# Mutating an antibody Fv against a mannose transporter IIA subunit

The target is subunit IIA of a PTS mannose transporter from Exiguobacterium. All structures and outcomes here are computed, and none has been measured experimentally.

Target sequence: MEGTEELTLEQMAFMMILHSGNARSTIQEAIQTYKNGSYEAFEAQLATAREQLKEAHQTHFGQIQKEANGEKTDMSLLLLHAEDHLMSTQTMLDLTASLIEMMEQKIVNPNQEG

Starting Fv: VH: EVQLVESGGGLVQPGGSLRLSCAASGFTDNNLPTSWVRQAPGKGLEWVSVIIIESYIKYADSVKGRFTISRHNSKNTLYLQMNSLRAEDTAVYYCARVYQLRDVWGQGTTVTVSS VL: DIVMTQSPSFLSASVGDRVTITCRASQGNAILFAWYQQKPGKAPKLLIYAASKLQSGVPSRFSGSGSGTEFTLTISSLQPEDFATYYCQQQTISEPLTFGQGTKLEIK

Predicted complex (target, then binder):
Amino acid sequence: MEGTEELTLEQMAFMMILHSGNARSTIQEAIQTYKNGSYEAFEAQLATAREQLKEAHQTHFGQIQKEANGEKTDMSLLLLHAEDHLMSTQTMLDLTASLIEMMEQKIVNPNQEG
Amino acid sequence: EVQLVESGGGLVQPGGSLRLSCAASGFTDNNLPTSWVRQAPGKGLEWVSVIIIESYIKYADSVKGRFTISRHNSKNTLYLQMNSLRAEDTAVYYCARVYQLRDVWGQGTTVTVSS
Amino acid sequence: DIVMTQSPSFLSASVGDRVTITCRASQGNAILFAWYQQKPGKAPKLLIYAASKLQSGVPSRFSGSGSGTEFTLTISSLQPEDFATYYCQQQTISEPLTFGQGTKLEIK
Repeated sequence: MEGTEELTLEQMAFMMILHSGNARSTIQEAIQTYKNGSYEAFEAQLATAREQLKEAHQTHFGQIQKEANGEKTDMSLLLLHAEDHLMSTQTMLDLTASLIEMMEQKIVNPNQEG
Repeated sequence: EVQLVESGGGLVQPGGSLRLSCAASGFTDNNLPTSWVRQAPGKGLEWVSVIIIESYIKYADSVKGRFTISRHNSKNTLYLQMNSLRAEDTAVYYCARVYQLRDVWGQGTTVTVSS
Repeated sequence: DIVMTQSPSFLSASVGDRVTITCRASQGNAILFAWYQQKPGKAPKLLIYAASKLQSGVPSRFSGSGSGTEFTLTISSLQPEDFATYYCQQQTISEPLTFGQGTKLEIK
């Protein structure tokens, strides 16, 4: 149960990139799964992508805690890249989920009217 | 169907130069962190270099000042420029990326530094 | 550079045995620690990252543990396909990403 290690800023940025990159790849695979006819399997893969992004967000939250405790953070292009990659992947996940849900609803209910 | 393919290896004299390439295909994210790792004949793995972004690059002490990693964004290609080559640089050189919770490695390209 | 020392360098075991490989870093408190498997003529394959997290697609008989400067890879029930050389790697990105010297595992 040892593991009270603290990540450096560089390690946090790398872990954010790693986890959000893995989520991005999982989202792309999920899209192919839906194209092959399985909405249920697509949803399971999206759940996996959400867990991968949760890891990235937990790392990001740790950095926020350090700044809230008065630790000054030097901005770097590495950190900016990591945050950009994380947020764009979150947007990609949310948009994919919304678009595929809409497509699924139209296939199932093609004449849906108010 | 993601793939990394190294090229540019060959036989070179001590003191010479060589440029390795790593071409990536099938990836949905072209800006993944990418490493060079080498393995001398009959020996273990030795990390050489990593690029996360163009402003965050690290090298092993054994190659600092002699090797330069770079990346061409529009060609999805990673390079390793190797100058002032020595006999101990003889190895199979791999490039590697993380993809879908898996690492992806190329097959390697062989560099032989010999008089 | 951080020196990564693996023990043992060579190991012979039977199918079904529990196998443990140890890696010690000369300094640091790396939490970002990885284990790789390499079969002859093949590129390495990541097994464990962040000291104890199992990479996707890796059998559950593989596990990693440790912290600070000492880390272990355990194979709970050795299979014939586990014949390989195993490497640890320190992944503290602000430091060199040094590999251990390797442990060659032979199956009897």

Numbering is sequential along each chain. Binder residues carry a VH or VL label, and unlabelled residues belong to the target.

The starting Fv sits across a helical surface. VH Pro33, Ile52, Ile53 and Tyr56 cover a nonpolar patch formed by Phe14, Leu77 and Leu78, while CDR-L3 lies against Glu10, Gln11 and Phe14. Salt bridges join VH Asp29 to Arg24 and VL Lys53 to Glu55. This design is the first lead, and each step mutates the current lead.

## Step 1: VL I93R

VL Ile93, in CDR-L3, rests against Glu10, Gln11 and Phe14. On a first look, I93R is predicted to hurt binding, and it is dropped.

The variant has no reliable pose. Arginine could in principle pair with Glu10, but a long, charged side chain probably suits the surface beside Phe14 less well than a compact nonpolar one.

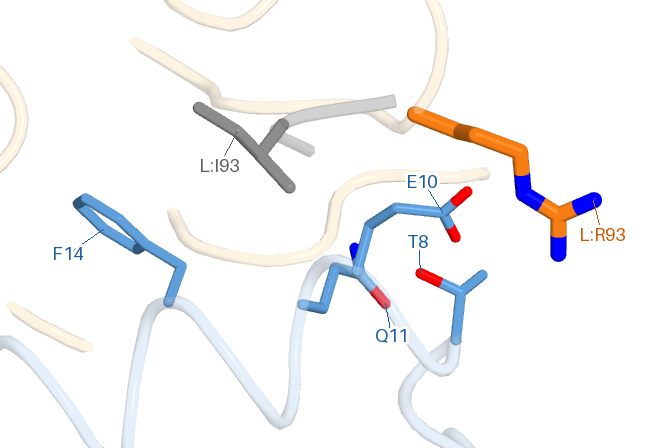
VL I93R laid onto the earlier design's pose near Thr8, Glu10, Gln11 and Phe14, with the old side chain gray, the new one orange and target residues blue. Only one of the repeated predictions is pictured each time, with dashes for its possible hydrogen bonds; the discussion ignores those that don't recur across predictions.

## Step 2: VH D29K, VL L32V and VL I93H

VH Asp29 pairs with Arg24 and hydrogen-bonds to His85. VL Leu32 touches Met15, and VL Ile93 meets Glu10, Gln11 and Phe14. The variant is predicted to engage the target far less strongly than the current lead and is discarded.

No dependable pose emerges. Putting lysine opposite the positive Arg24 is a plausible cause, though the smaller valine and more polar histidine may share the blame.

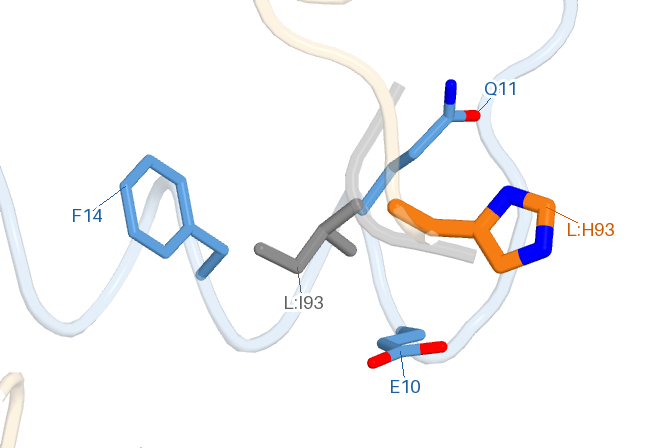
VL I93H with Glu10, Gln11 and Phe14.

## Step 3: VH I52F

VH Ile52, in CDR-H2, lies against Phe14 and Leu78. The computed change in binding is a decrease, so isoleucine stays.

The model cannot place this variant with confidence. Phenylalanine is also hydrophobic, which suggests that its larger, rigid ring is the problem.

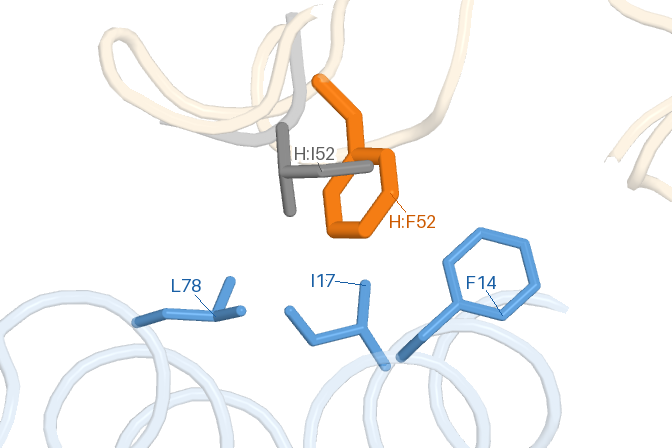
VH I52F with Phe14, Ile17 and Leu78.

## Step 4: VL Q91D

VL Gln91, in CDR-L3, has no persistent contact with the target. Following Q91D, predicted binding is greatly enhanced, and the variant becomes the current lead.

The aspartate makes no steady contact either. Elsewhere, VH Asp29 and Asn31 now pack against His85 and VH Pro33 reaches Leu18, while the VL Lys53 salt bridge disappears. The effect may be indirect, through loop shape or how the Fv sits, but the contacts do not establish a mechanism.

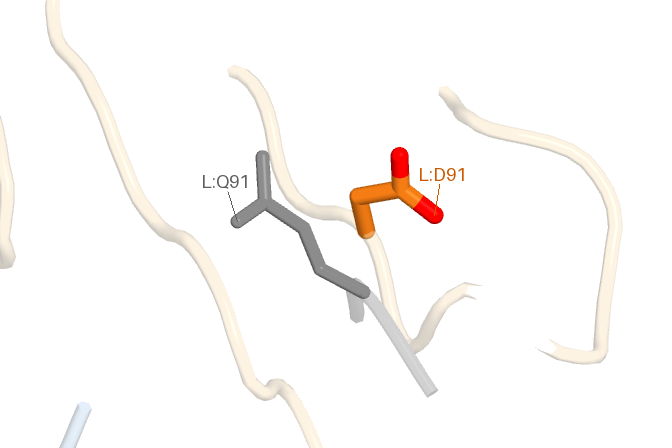
VL Q91D, with no target residue close enough to be drawn.

## Step 5: VL T92N and VL I93L

VL Thr92 forms a backbone hydrogen bond with Gln11, and VL Ile93 now touches Glu10, Gln11, Phe14 and Met15. Relative to the current lead, the pair seems to disfavor complex formation in the model, and it is set aside.

Asparagine keeps the backbone bond, but leucine loses Glu10. VH Ser55 also leaves Leu77, and VL Ile31 leaves Gln11. These losses may explain the result, though neither mutation can be singled out.

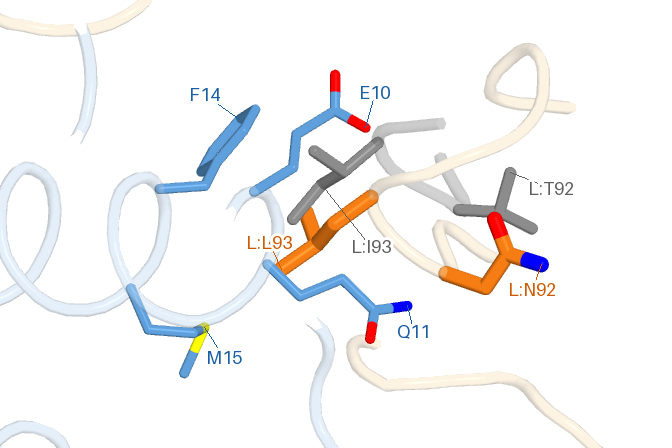
VL I93L and T92N with Glu10, Gln11, Phe14 and Met15.

## Step 6: VH L101T

VH Leu101, in CDR-H3, only grazes Asn22 and Gln52 in the current lead. At a glance, L101T looks neutral for predicted binding, and leucine is retained.

Threonine packs against Asn22 and forms a backbone hydrogen bond with it. The starting leucine did the same, so this contact probably depends little on the side chain.

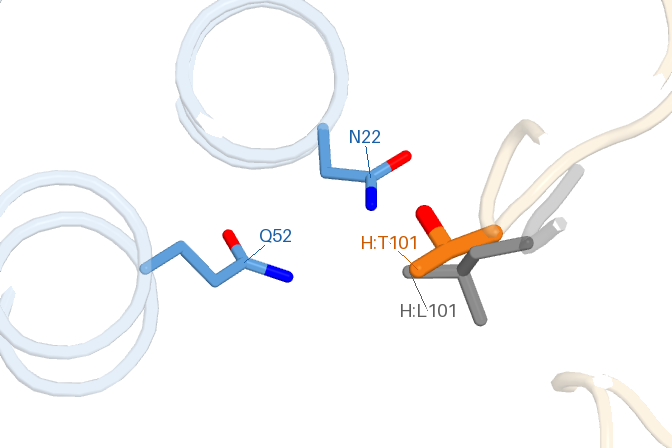
VH L101T with Asn22 and Gln52.

## Step 7: VH F27I and VH Y56R

VH Phe27 lies against Arg24 and Gln28. VH Tyr56 hydrogen-bonds to Glu10 and packs against Glu10, Phe14 and Leu78. The variant is expected to bind less strongly than the current lead and is not kept.

Arginine forms a salt bridge with Glu10 and keeps Leu78 but loses Phe14, while isoleucine keeps only Gln28. Packing elsewhere also thins on balance. The new charge pair apparently cannot make up for removing both aromatic rings.

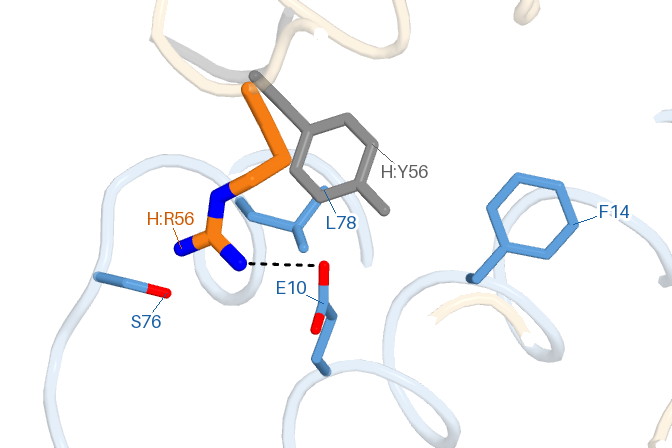
VH Y56R with Glu10, Phe14, Ser76 and Leu78.

## Step 8: VH D103Y and VL T92N

VH Asp103, in CDR-H3, has no lasting target contact, and VL Thr92 bonds to Gln11 through its backbone. Computed binding increases, and both mutations enter the current lead.

Tyrosine makes no steady contact, and asparagine preserves the backbone bond. VH Leu32 gains Ile17, VH Val98 gains Leu18 and VH Gln100 hydrogen-bonds to Glu29, while VH Asn31, Pro33 and Ile52 lose some packing. A resettling of CDR-H3 could be responsible, but neither mutation is tested alone.

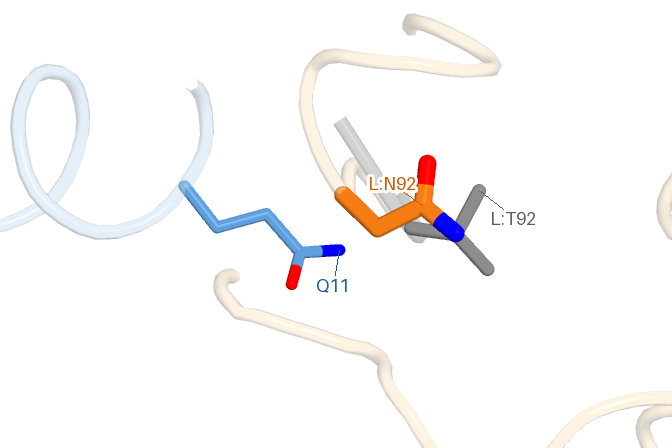
VL T92N with Gln11.

## Step 9: VL I31H

VL Ile31, in CDR-L1, contacts Gln11, Phe14 and Met15. After I31H, modelled binding is essentially unaltered, and the current lead stands.

Histidine keeps only Met15. However, VL Leu32 picks up Phe14, VL Ser94 bonds to Gln11 and VH Pro33 regains Leu18, which may offset the loss.

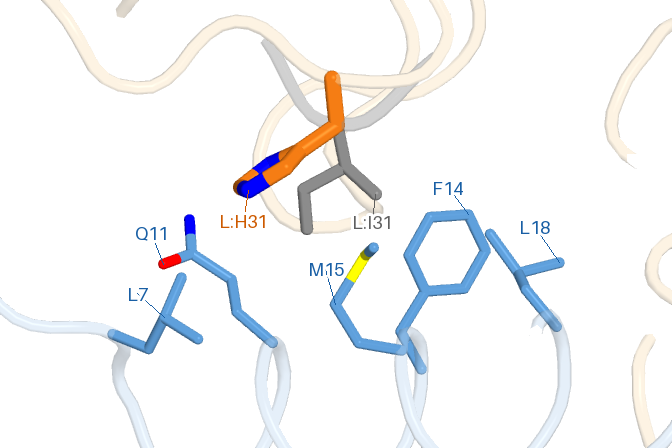
VL I31H with Leu7, Gln11, Phe14, Met15 and Leu18.

## Step 10: VH N31T, VL L32M and VL I93L

VH Asn31 touches His81, VL Leu32 touches Leu18, and VL Ile93 meets Glu10, Gln11 and Phe14. Compared with the current lead, this combination is predicted to favor complex formation, and all three mutations are carried forward.

Threonine and methionine keep the same partners, and leucine holds Glu10 and Phe14. VL Ser94 gains a hydrogen bond to Gln11, while a salt bridge from VH Lys58 to Glu10 is lost. Subtly better nonpolar fit is possible, although the contacts do not clearly explain the gain. Both mutations from step 5 are now in the lead, so their effect appears to depend on the surrounding sequence.

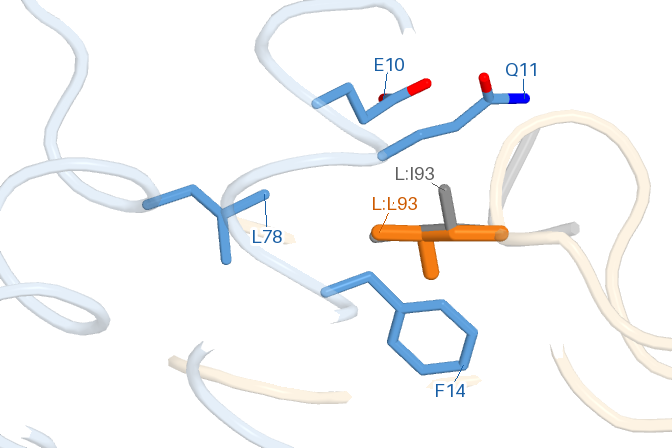
VL I93L with Glu10, Gln11, Phe14 and Leu78.

## Step 11: VL D91Y and VL L93P

VL Asp91 now touches Phe14, and VL Leu93 touches Glu10 and Phe14. A quick read of the prediction shows little change in binding, so neither mutation is adopted.

Tyrosine covers Gln11 and Phe14, and proline sits against Glu10 and Gln11. The VH Lys58 salt bridge returns, VL Ser94 loses its bond to Glu10, and some VH packing shifts. Gains and losses may cancel, and a negative charge at VL position 91 seems dispensable in this combination.

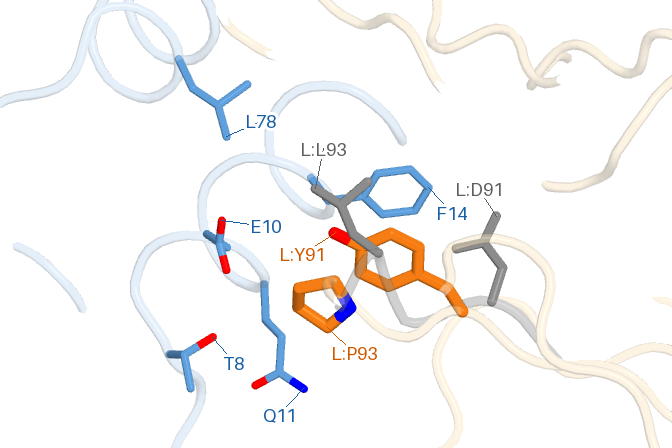
VL L93P and D91Y with Thr8, Glu10, Gln11, Phe14 and Leu78.

## Step 12: VH I53V and VL N92R

VH Ile53 nestles against Leu77, Leu78 and His81, while VL Asn92 holds the backbone bond to Gln11. In the model, this variant engages the target less strongly than the current lead, which is retained.

Valine, one carbon shorter, loses both leucines and hardly reaches His81. Arginine keeps the backbone bond and adds a salt bridge to Glu5, but VL Ser94 loses its bond to Glu10. Lost hydrophobic packing is a likely cost, though the pair cannot be separated.

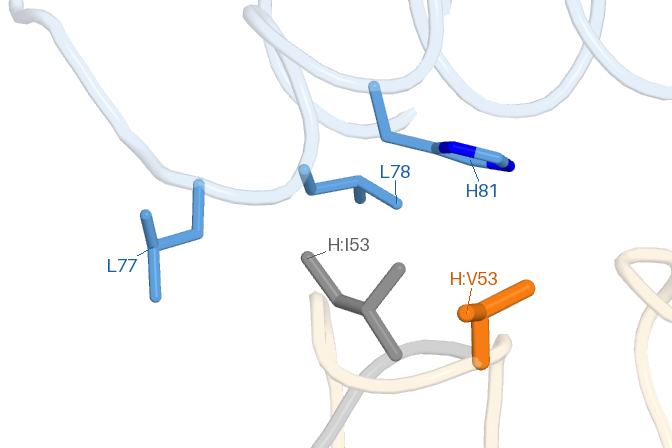
VH I53V with Leu77, Leu78 and His81.

## Step 13: VL L93P and VL S94G

VL Leu93 lies against Glu10 and Phe14, and VL Ser94 hydrogen-bonds to Glu10 and Gln11. The predicted effect on binding is a decrease, and the pair is dropped.

Proline packs against Glu10, Gln11 and Phe14, but glycine only brushes Glu10. Since proline was tolerated in step 11, suspicion falls on losing the serine hydroxyl, although proline had a different partner mutation there.

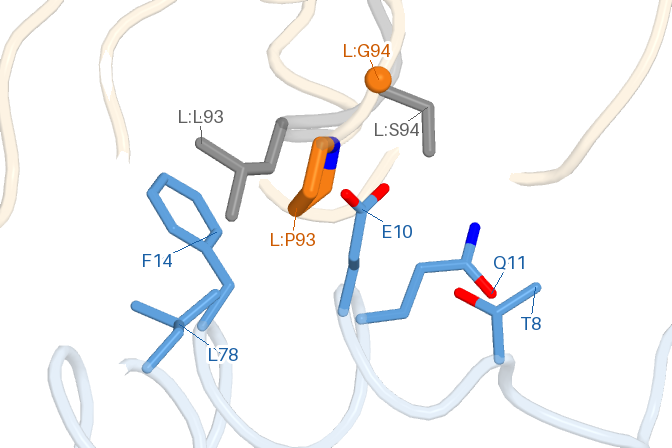
VL L93P and S94G with Thr8, Glu10, Gln11, Phe14 and Leu78.

## Step 14: VH T28M and VL G28T

VH Thr28 packs against Gln28 and hydrogen-bonds to it. VL Gly28 makes a backbone bond to Thr4, in a loop near the target's N-terminus. With these mutations, computed binding is reduced, and neither is kept.

Methionine finds no stable contact, and the new VL threonine bonds to the backbone of Glu5 instead of Thr4. VH Asp29 loses packing against Arg24 and His85, and VH Gln100 loses its bond to Ser25, despite some gains nearby. Disruption of the polar contacts around CDR-H1 is a plausible cause, but the VL mutation may contribute.

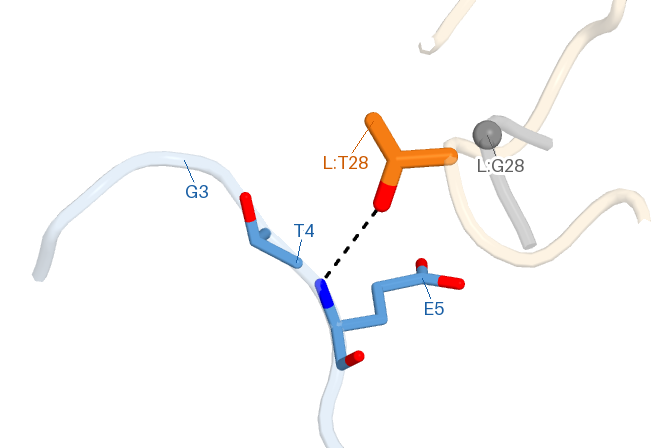
VL G28T with Gly3, Thr4 and Glu5.

## Step 15: VH T31N

VH Thr31 rests against His81, and T31N restores the starting residue. Relative to the current lead, predicted complex formation seems unaffected, so threonine stays.

Asparagine touches His81 too. This suggests that the gain in step 10 comes from VL L32M, VL I93L or both.

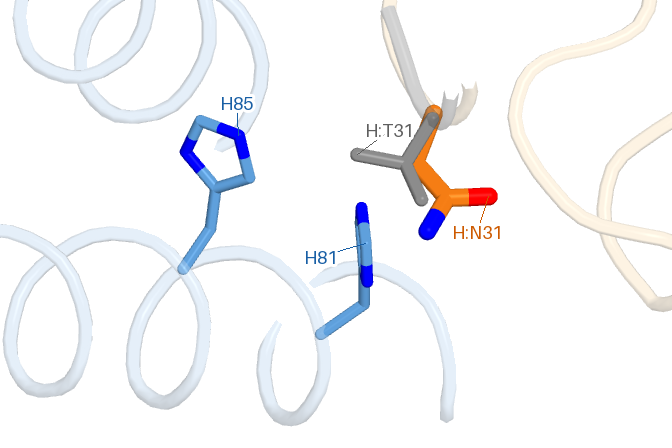
VH T31N with His81 and His85.

## The resulting design

The best design is the lead from step 10, carrying VH N31T and D103Y with VL L32M, Q91D, T92N and I93L. It has a confidently modelled interface and is predicted to bind far better than the start.

Final Fv: VH: EVQLVESGGGLVQPGGSLRLSCAASGFTDNTLPTSWVRQAPGKGLEWVSVIIIESYIKYADSVKGRFTISRHNSKNTLYLQMNSLRAEDTAVYYCARVYQLRYVWGQGTTVTVSS VL: DIVMTQSPSFLSASVGDRVTITCRASQGNAIMFAWYQQKPGKAPKLLIYAASKLQSGVPSRFSGSGSGTEFTLTISSLQPEDFATYYCQQDNLSEPLTFGQGTKLEIK

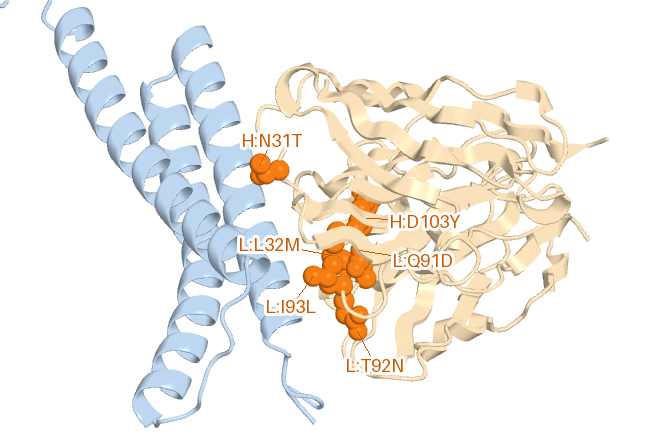
The whole final complex, with the target pale blue, the binder pale orange and side chains that differ from the start as orange spheres.

## What this target wants from a binder

The predictions favor well-fitted nonpolar side chains over Phe14, Leu18, Leu77 and Leu78. That means isoleucine at VH 52 and 53, tyrosine at VH 56, leucine or isoleucine at VL 93, and methionine or leucine at VL 32.

Around this patch, they favor an acid at VH 29 facing Arg24 and small hydroxyl side chains at VH 28 and VL 94, facing Gln28 and the Glu10–Gln11 pair respectively. Aspartate in place of glutamine at VL 91 gives the clearest predicted gain, apparently indirectly. VH 31, VH 101 and VL 31 each tolerate the alternative tried.

The predictions argue against an aromatic ring at VH 52 and arginine at VL 93. Less certainly, because these mutations come in combinations, they disfavor reversing the charge at VH 29, shortening VH 53, removing the hydroxyls at VH 28 or VL 94, and giving up packing in exchange for a salt bridge.